# Substitutions in a nanobody against a Gordonia DUF1942 protein

The target is the DUF1942 domain-containing protein from Gordonia paraffinivorans.

Target sequence: MATAKAASDPVYVNYEGDWAGYVTLNGASLNSREMTVDVTIQATKGRIPVNPLYFIAKAPDGTTYEYSWTGDSTLHSGELPAGQKTRGTVVLDVAGGPEPNQVIYEGPLGEQLASWTIRWKKAAPKTTPERSAPFGSTGS

Starting nanobody, numbered sequentially: EVQLVESGGGVVQPGGSLRLSCVASRIGYLLLAVAWYRQTPGNQRDWLATILRYGSTKYADSVKGRFTVSRDNAKNTVYLQMNSLRPEDTALYYCRDFRYDYWGQGTLVTVSS

The two are predicted to dock like this:
Amino acid sequence: MATAKAASDPVYVNYEGDWAGYVTLNGASLNSREMTVDVTIQATKGRIPVNPLYFIAKAPDGTTYEYSWTGDSTLHSGELPAGQKTRGTVVLDVAGGPEPNQVIYEGPLGEQLASWTIRWKKAAPKTTPERSAPFGSTGS
Amino acid sequence: EVQLVESGGGVVQPGGSLRLSCVASRIGYLLLAVAWYRQTPGNQRDWLATILRYGSTKYADSVKGRFTVSRDNAKNTVYLQMNSLRPEDTALYYCRDFRYDYWGQGTLVTVSS
């Protein structure tokens, strides 16, 4: 299992003036079958349509991973009005594919609204200290 | 309001095949995650299959191996390929986009000798 610890800053997103807010990638974990991303969404304008399906991952070769049918995602779908925030996990199915290195938050039409580059830290052998790396992030 | 439009239903012999199509009625409405259901008179709609934006699928046990859901994003269309049809597959078939609670009029499939 590999982990990546919290991103340092929220990413601002604005969907065509209809809604806006901040998305934070708090952390992620990876095993051979599943990638779990922990996110916070905070709405500042309008109503954000929250749905775990809007989060995907990619590997460097372009392989795309999406929502796991068997994972225990906790990010609930629904509208998030301005002034409110929600936090939950999205579990993505990565079984059989190359290691992902990117998380993408998409809009309803597949637009990239934010992305984060993931640098995984593997579980250390019992003799080696482990060191976290911060996430890189981009926004629209 | 956006409506989904199912097509491709008809009358077919047992063992035959049909391909159903699902499109949105409004230009610019992109199908996100689409499920197929069927309904016989006097019964609730039964879930059959779902396809997600990037092609991940899930099927009800009753149709695994016989039905295949697929999508063509260039045409913004979702399909249900139904093979080895049986009389008990006779029903009104619907598609639904998980993002919104939209139902179409359905397309009738009749399997009879």

All structures and binding outcomes here are computed predictions, not laboratory measurements.

## 1. Positions 33, 54, 57 and 99

What happens when the starting binder takes p.Ala33Asp in CDR1, p.Tyr54Asn and p.Thr57Ser in CDR2, and p.Arg99Lys in CDR3?

Result: The candidate is predicted to bind far more weakly and is dropped. It has no reliable pose. Originally, binder Tyr54 lies against target Ile56, Thr64, Glu66 and Glu106, so losing its ring may be costly, though any of the substitutions could contribute.

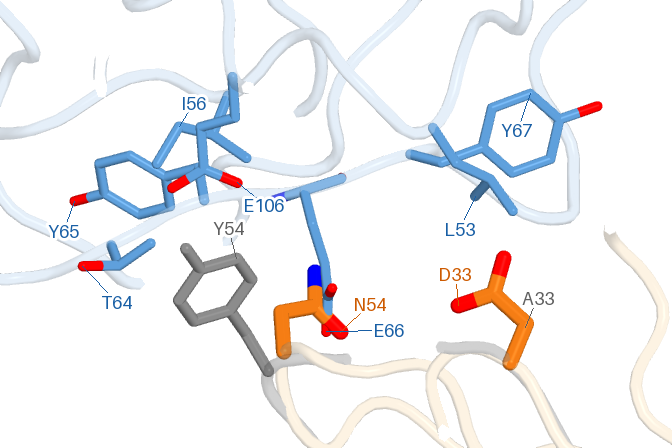
p.Tyr54Asn and p.Ala33Asp are overlaid on the earlier pose, with old side chains gray, new ones orange, and target residues including Leu53, Ile56 and Glu66 blue. Only one of the repeated predictions is pictured each time, with dashes for its possible hydrogen bonds; the text follows the consensus of the predictions, so the two can differ.

## 2. Position 51

How does shortening a CDR2 side chain with p.Ile51Val affect the binder?

Result: Predicted binding is essentially unchanged, and Ile51 stays. Neither residue makes lasting contact with the target. Elsewhere, binder Arg53 trades hydrogen bonds to the backbone of target Gly107 and Pro108 for one to Glu66.

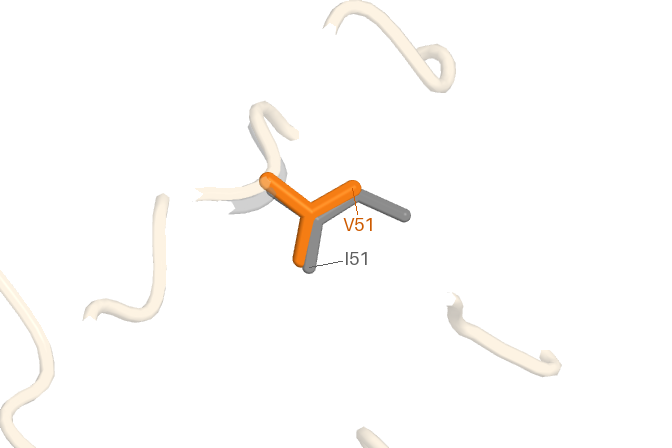
p.Ile51Val is shown with no target residue near enough to draw.

## 3. Positions 30, 33, 58 and 99

What follows from combining p.Leu30Lys, p.Ala33Phe, p.Lys58Asn and p.Arg99His across the three loops?

Result: This is a predicted gain, and the candidate becomes the best design so far. Binder Phe33 rests on target Leu53, which alanine only grazed. Binder His99 replaces arginine's hydrogen bond to the target Pro108 backbone with one to target Tyr54, and packs against both residues. Binder Asn58 keeps the contact with target Trp69, while Lys30 loses leucine's contact with target Leu109. The new rings plausibly help, but their effects are not isolated.

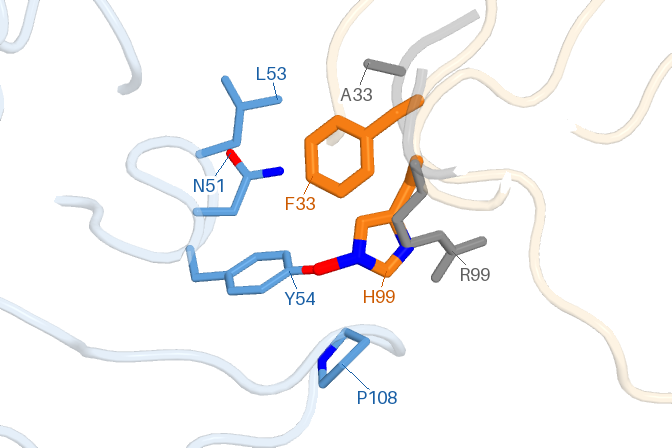
p.Arg99His and p.Ala33Phe appear with target Asn51, Leu53, Tyr54 and Pro108.

## 4. Position 54

What does p.Tyr54Lys do by putting a positive binder side chain near target glutamates?

Result: It is predicted to destabilize the complex greatly, so tyrosine stays. The model cannot place this candidate confidently. Tyrosine offers a broad packing surface and a hydrogen bond to target Glu106, and opposite charge alone seems a poor replacement.

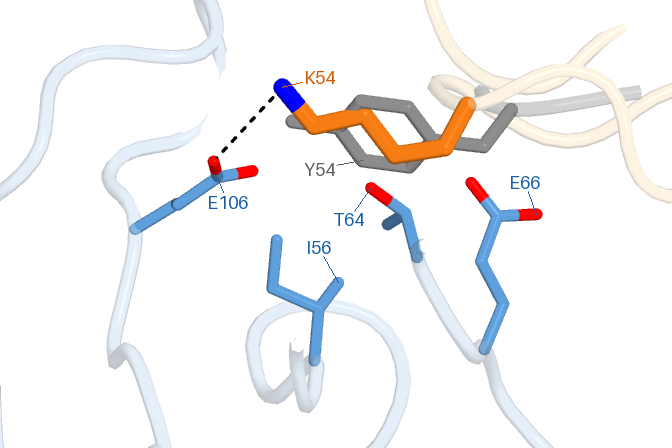
p.Tyr54Lys is shown among target Ile56, Thr64, Glu66 and Glu106.

## 5. Position 52

How does the binder respond to p.Leu52Ile, which moves a side-chain branch in CDR2?

Result: The substitution is computed to be neutral and is not kept. Both isomers touch target Leu53, Glu66 and Trp69, suggesting that the site hardly distinguishes them.

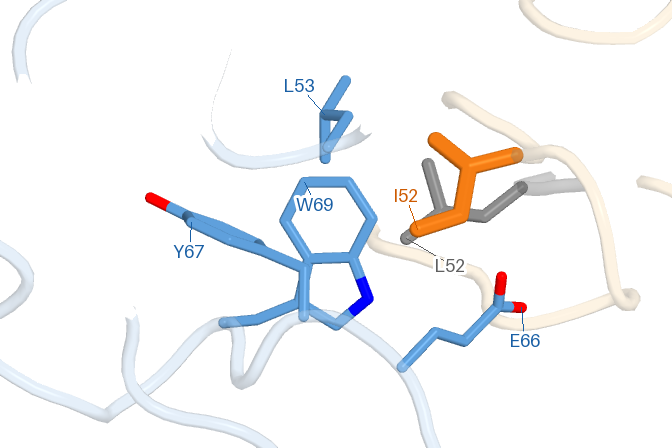
p.Leu52Ile appears beside target Leu53, Glu66, Tyr67 and Trp69.

## 6. Positions 30, 50, 53 and 54

What comes of p.Lys30Arg in CDR1 with p.Thr50Ser, p.Arg53His and p.Tyr54Leu in CDR2?

Result: By the model, this candidate is much less likely to bind, and it is set aside. No dependable pose emerges. Beforehand, binder Thr50 touches target Trp69, and binder Arg53 forms a salt bridge with target Glu106. Losing the binder's Tyr54 ring is again a plausible cause, though not a separable one.

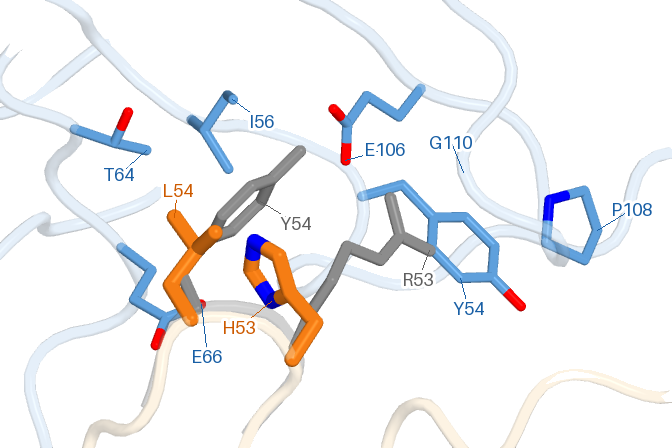
p.Arg53His and p.Tyr54Leu are overlaid on the earlier pose near target Ile56, Glu66, Glu106 and Pro108.

## 7. Position 52

What happens when p.Leu52Gly removes this CDR2 side chain altogether?

Result: The candidate is predicted to bind far more tightly and becomes the best design so far. Glycine gives up leucine's packing and only brushes target Glu66, and binder Arg53 loses its salt bridge. However, binder Leu32 shifts from target Leu109 to target Leu53 and Tyr54, while binder Lys30 reaches Leu109. Removing bulk, or freeing the backbone, may let the loops settle better.

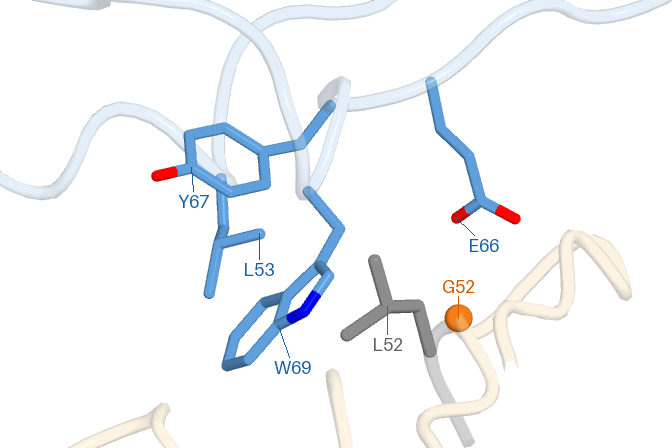
p.Leu52Gly appears beside target Leu53, Glu66, Tyr67 and Trp69.

## 8. Positions 33, 56, 98 and 99

How does the binder fare with p.Phe33Tyr, p.Ser56Arg, p.Phe98Gly and p.His99Leu together?

Result: The set is computed to be strongly unfavorable and is discarded. Its pose is uncertain. In the best design so far, binder Phe98 packs against target Trp69, and binder His99 hydrogen-bonds to target Tyr54. Glycine and leucine cannot reproduce those side-chain interactions, which may explain part of the loss.

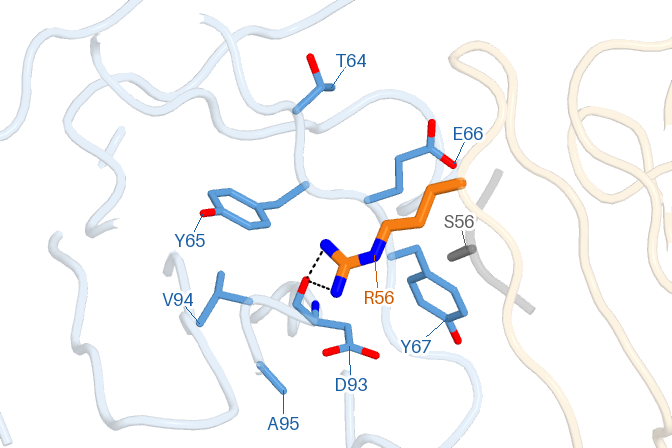
p.Ser56Arg is shown near target Glu66, Tyr67 and Asp93.

## 9. Positions 30, 33, 98 and 99

What is the effect of p.Lys30Ile and p.Phe33Gly in CDR1 with p.Phe98Ile and p.His99Glu in CDR3?

Result: A large predicted loss follows, and nothing is carried forward. The candidate finds no convincing placement. It lacks the binder rings that covered target Leu53, Tyr54, Tyr67, Trp69 and Pro108, probably leaving this largely nonpolar surface poorly matched.

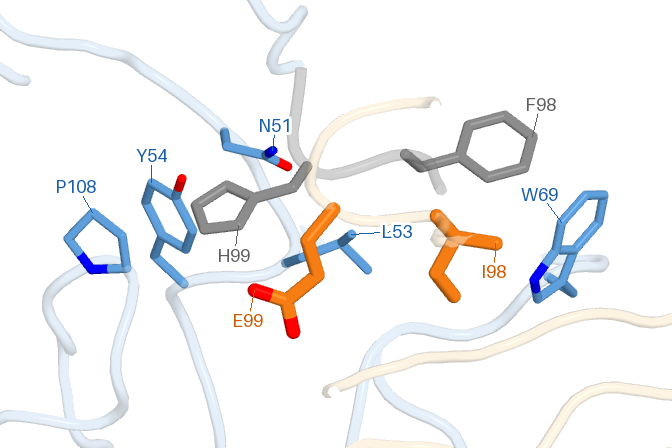
p.His99Glu and p.Phe98Ile appear with target Asn51, Tyr54, Trp69 and Pro108.

## 10. Position 30

What does p.Lys30Leu, a return to the starting CDR1 residue, do?

Result: It is predicted to stabilize the complex, making this the best design so far. Both side chains contact target Leu109, but leucine presumably suits that nonpolar neighbor better because it brings no charge. The gain comes despite binder Arg53 losing its hydrogen bond to the target Pro108 backbone.

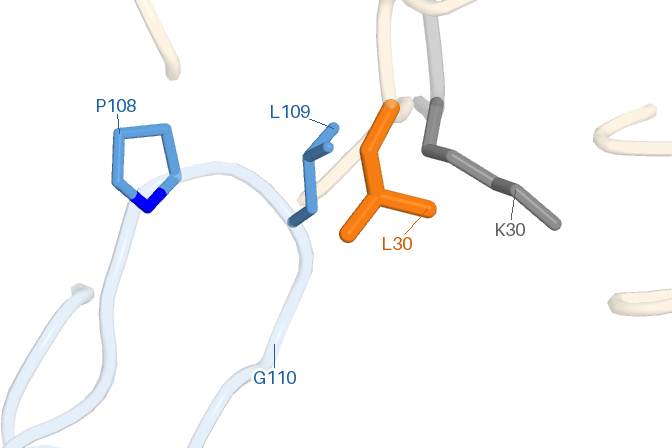
p.Lys30Leu is shown beside target Pro108, Leu109 and Gly110.

## 11. Position 33

How does adding a hydroxyl with p.Phe33Tyr alone affect the binder?

Result: The candidate is about as likely to bind, by the model, so Phe33 remains. Either ring lies against target Leu53, Tyr67 and Trp69. This suggests that the loss in candidate 8 owes more to its other substitutions.

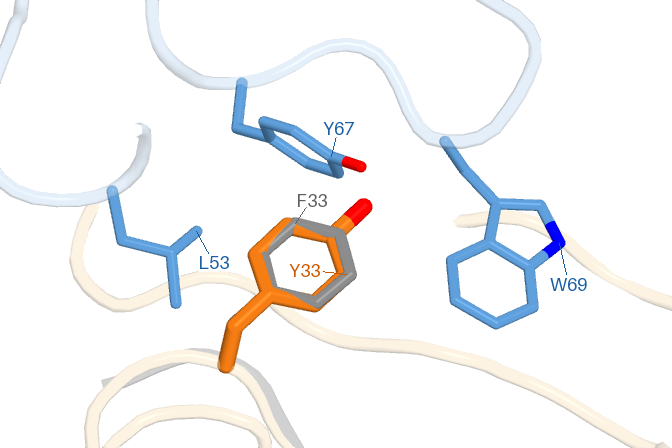
p.Phe33Tyr appears with target Leu53, Tyr67 and Trp69.

## 12. Positions 28, 52, 98 and 99

What happens when the binder combines p.Gly28Lys, p.Gly52Tyr, p.Phe98Leu and p.His99Arg?

Result: Binding is predicted to be far weaker, and the candidate is dropped. Without a trustworthy pose, its contacts cannot be read. Tyrosine adds bulk where glycine is favored, while CDR3 loses the rings that meet target Trp69 and Tyr54. Either could matter.

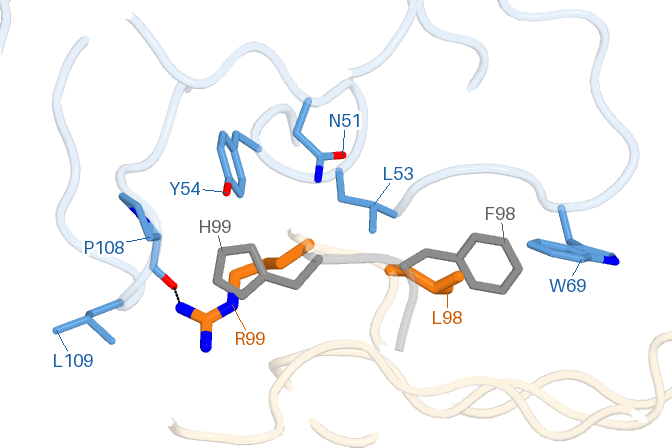
p.His99Arg and p.Phe98Leu appear with target Asn51, Tyr54, Trp69 and Pro108.

## 13. Positions 28, 30, 56 and 100

How do p.Gly28Asn, p.Leu30Gly, p.Ser56Arg and p.Tyr100Phe act together in the binder?

Result: They are computed to be highly unfavorable and are not kept. Binder Gly30 loses the packing against target Leu109, and the faint contacts of binder positions 28 and 100 disappear. Binder Arg56 retains the backbone hydrogen bond to target Glu66 but lacks serine's side-chain bond. The cost may be shared among these changes.

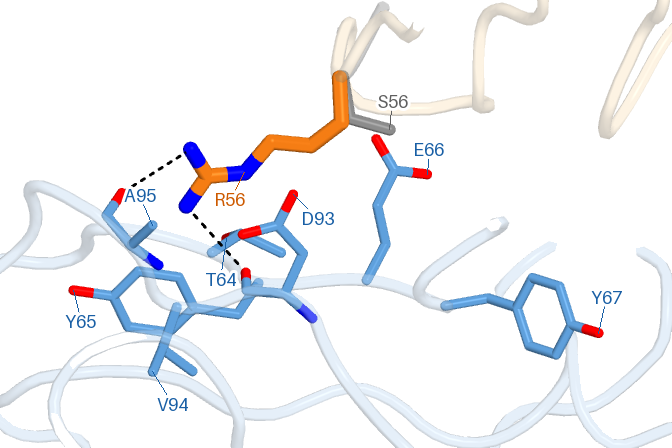
p.Ser56Arg is shown near target Glu66, Tyr67 and Asp93.

## 14. Position 32

What does a larger, aromatic CDR1 side chain do in p.Leu32Phe?

Result: Predicted binding stays about level, and Leu32 is retained. Phenylalanine keeps the contacts with target Leu53 and Tyr54 and also reaches Pro108. There appears to be room for the ring, but the extra contact brings no clear benefit.

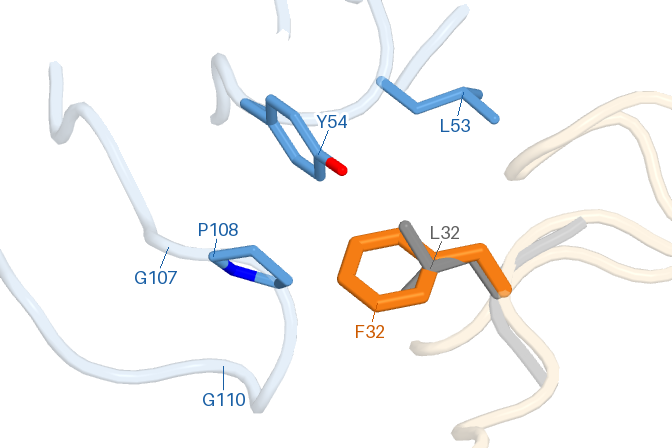
p.Leu32Phe appears beside target Leu53, Tyr54 and Pro108.

## 15. Position 33

What follows when p.Phe33Ile exchanges a CDR1 ring for a branched side chain?

Result: The predicted loss is large, so Phe33 stays. The model no longer settles on a pose. Since phenylalanine and tyrosine both fit against target Leu53, Tyr67 and Trp69, shape seems to matter beyond hydrophobicity, and isoleucine's branch near the backbone may fit poorly.

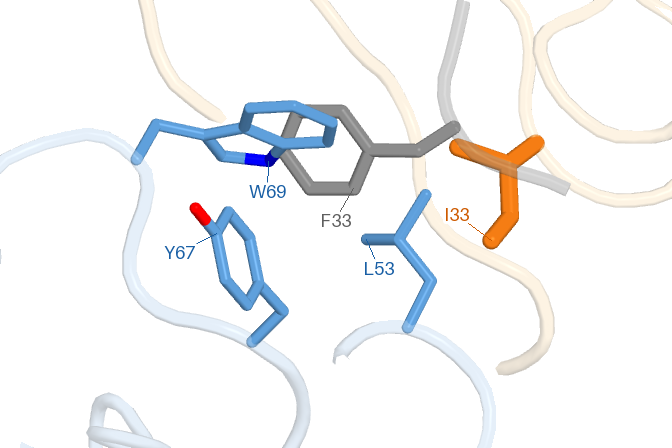
p.Phe33Ile appears with target Leu53, Tyr67 and Trp69.

## 16. Position 56

How does a negative charge in CDR2, from p.Ser56Asp, affect the complex?

Result: The candidate is predicted to bind more weakly, and Ser56 remains. Aspartate keeps the backbone hydrogen bond to target Glu66 but loses the one made by serine's hydroxyl. It also presses against target Asp93, where the like charges probably repel.

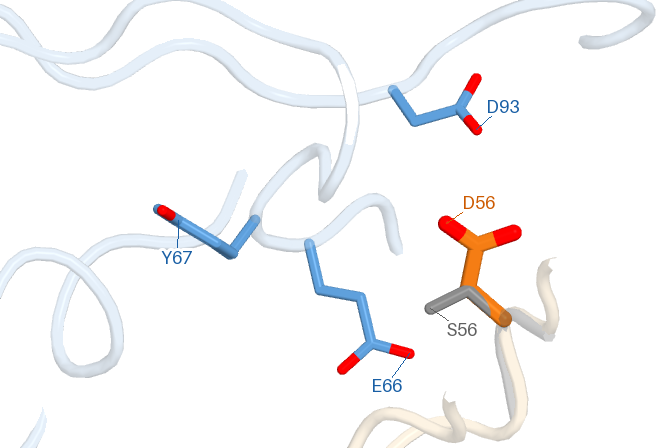
p.Ser56Asp is shown near target Glu66, Tyr67 and Asp93.

## 17. Position 52

What does a small polar CDR2 side chain do in p.Gly52Asn?

Result: It is predicted to destabilize the complex severely, and glycine is kept. Glycine only skims target Glu66, and the asparagine candidate has no reliable pose, so direct contacts do not explain the loss. Space or backbone flexibility may be responsible.

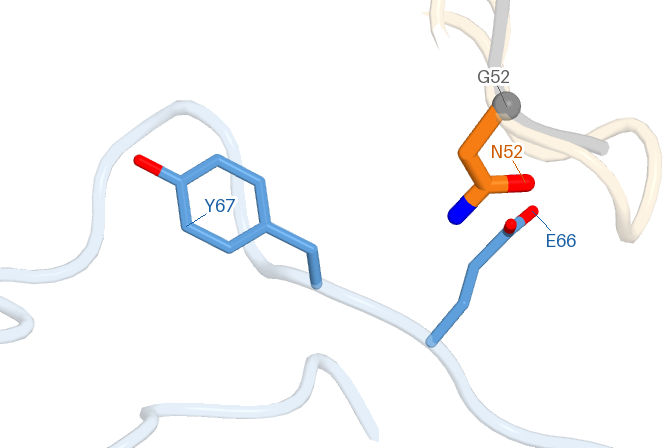
p.Gly52Asn is overlaid on the earlier pose beside target Glu66 and Tyr67.

## 18. Position 52

What does p.Gly52Leu, a return to the starting CDR2 residue, do?

Result: The candidate is far less likely to bind, by the model, so Gly52 stays. Leucine regains its contacts with target Leu53, Glu66 and Trp69, but the binder shifts. Binder Leu32 leaves target Leu53 and Tyr54 for Leu109, and binder Phe33 loses target Tyr67. Bulk here apparently costs better packing in CDR1.

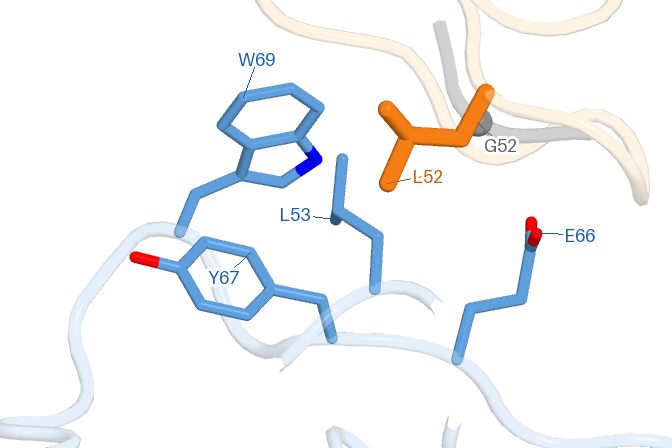
p.Gly52Leu appears beside target Leu53, Glu66, Tyr67 and Trp69.

## What this target wants from a binder

The best design overall is candidate 10, which differs from the start by p.Ala33Phe, p.Leu52Gly, p.Lys58Asn and p.Arg99His. It is predicted to bind far more tightly than the starting nanobody, with a confidently modelled interface.

Final sequence: EVQLVESGGGVVQPGGSLRLSCVASRIGYLLLFVAWYRQTPGNQRDWLATIGRYGSTNYADSVKGRFTVSRDNAKNTVYLQMNSLRPEDTALYYCRDFHYDYWGQGTLVTVSS

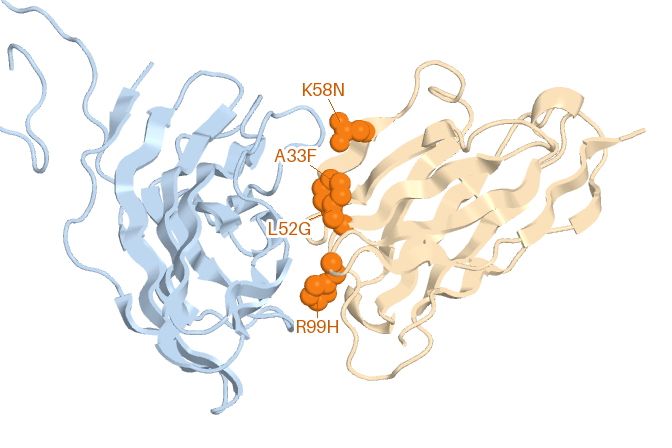
The final complex shows the target in pale blue, the binder in pale orange, and side chains that differ from the start as orange spheres.

The predictions favor nonpolar packing from CDR1: leucine at binder position 30 against target Leu109, leucine or phenylalanine at 32 against target Leu53 and Tyr54, and phenylalanine or tyrosine at 33 against target Leu53, Tyr67 and Trp69. Binder Trp47, Thr50, Asn58 and Phe98 also surround that tryptophan.

In CDR2, they favor glycine at 52, followed by a stretch from 53 to 56 that makes backbone hydrogen bonds with target Glu66. Within it, binder Tyr54 covers target Ile56 and Thr64 and bonds to Glu106, while binder Ser56 offers Glu66 a small, neutral hydroxyl. In CDR3, Phe98 and His99 make backbone hydrogen bonds with target Asn51, and His99 also engages target Tyr54 and Pro108. Both rings seem worth keeping, although neither is tested alone.

The predictions argue against added bulk at binder position 52, isoleucine at 33, lysine at 30 or 54, and a negative charge at 56 beside target Asp93.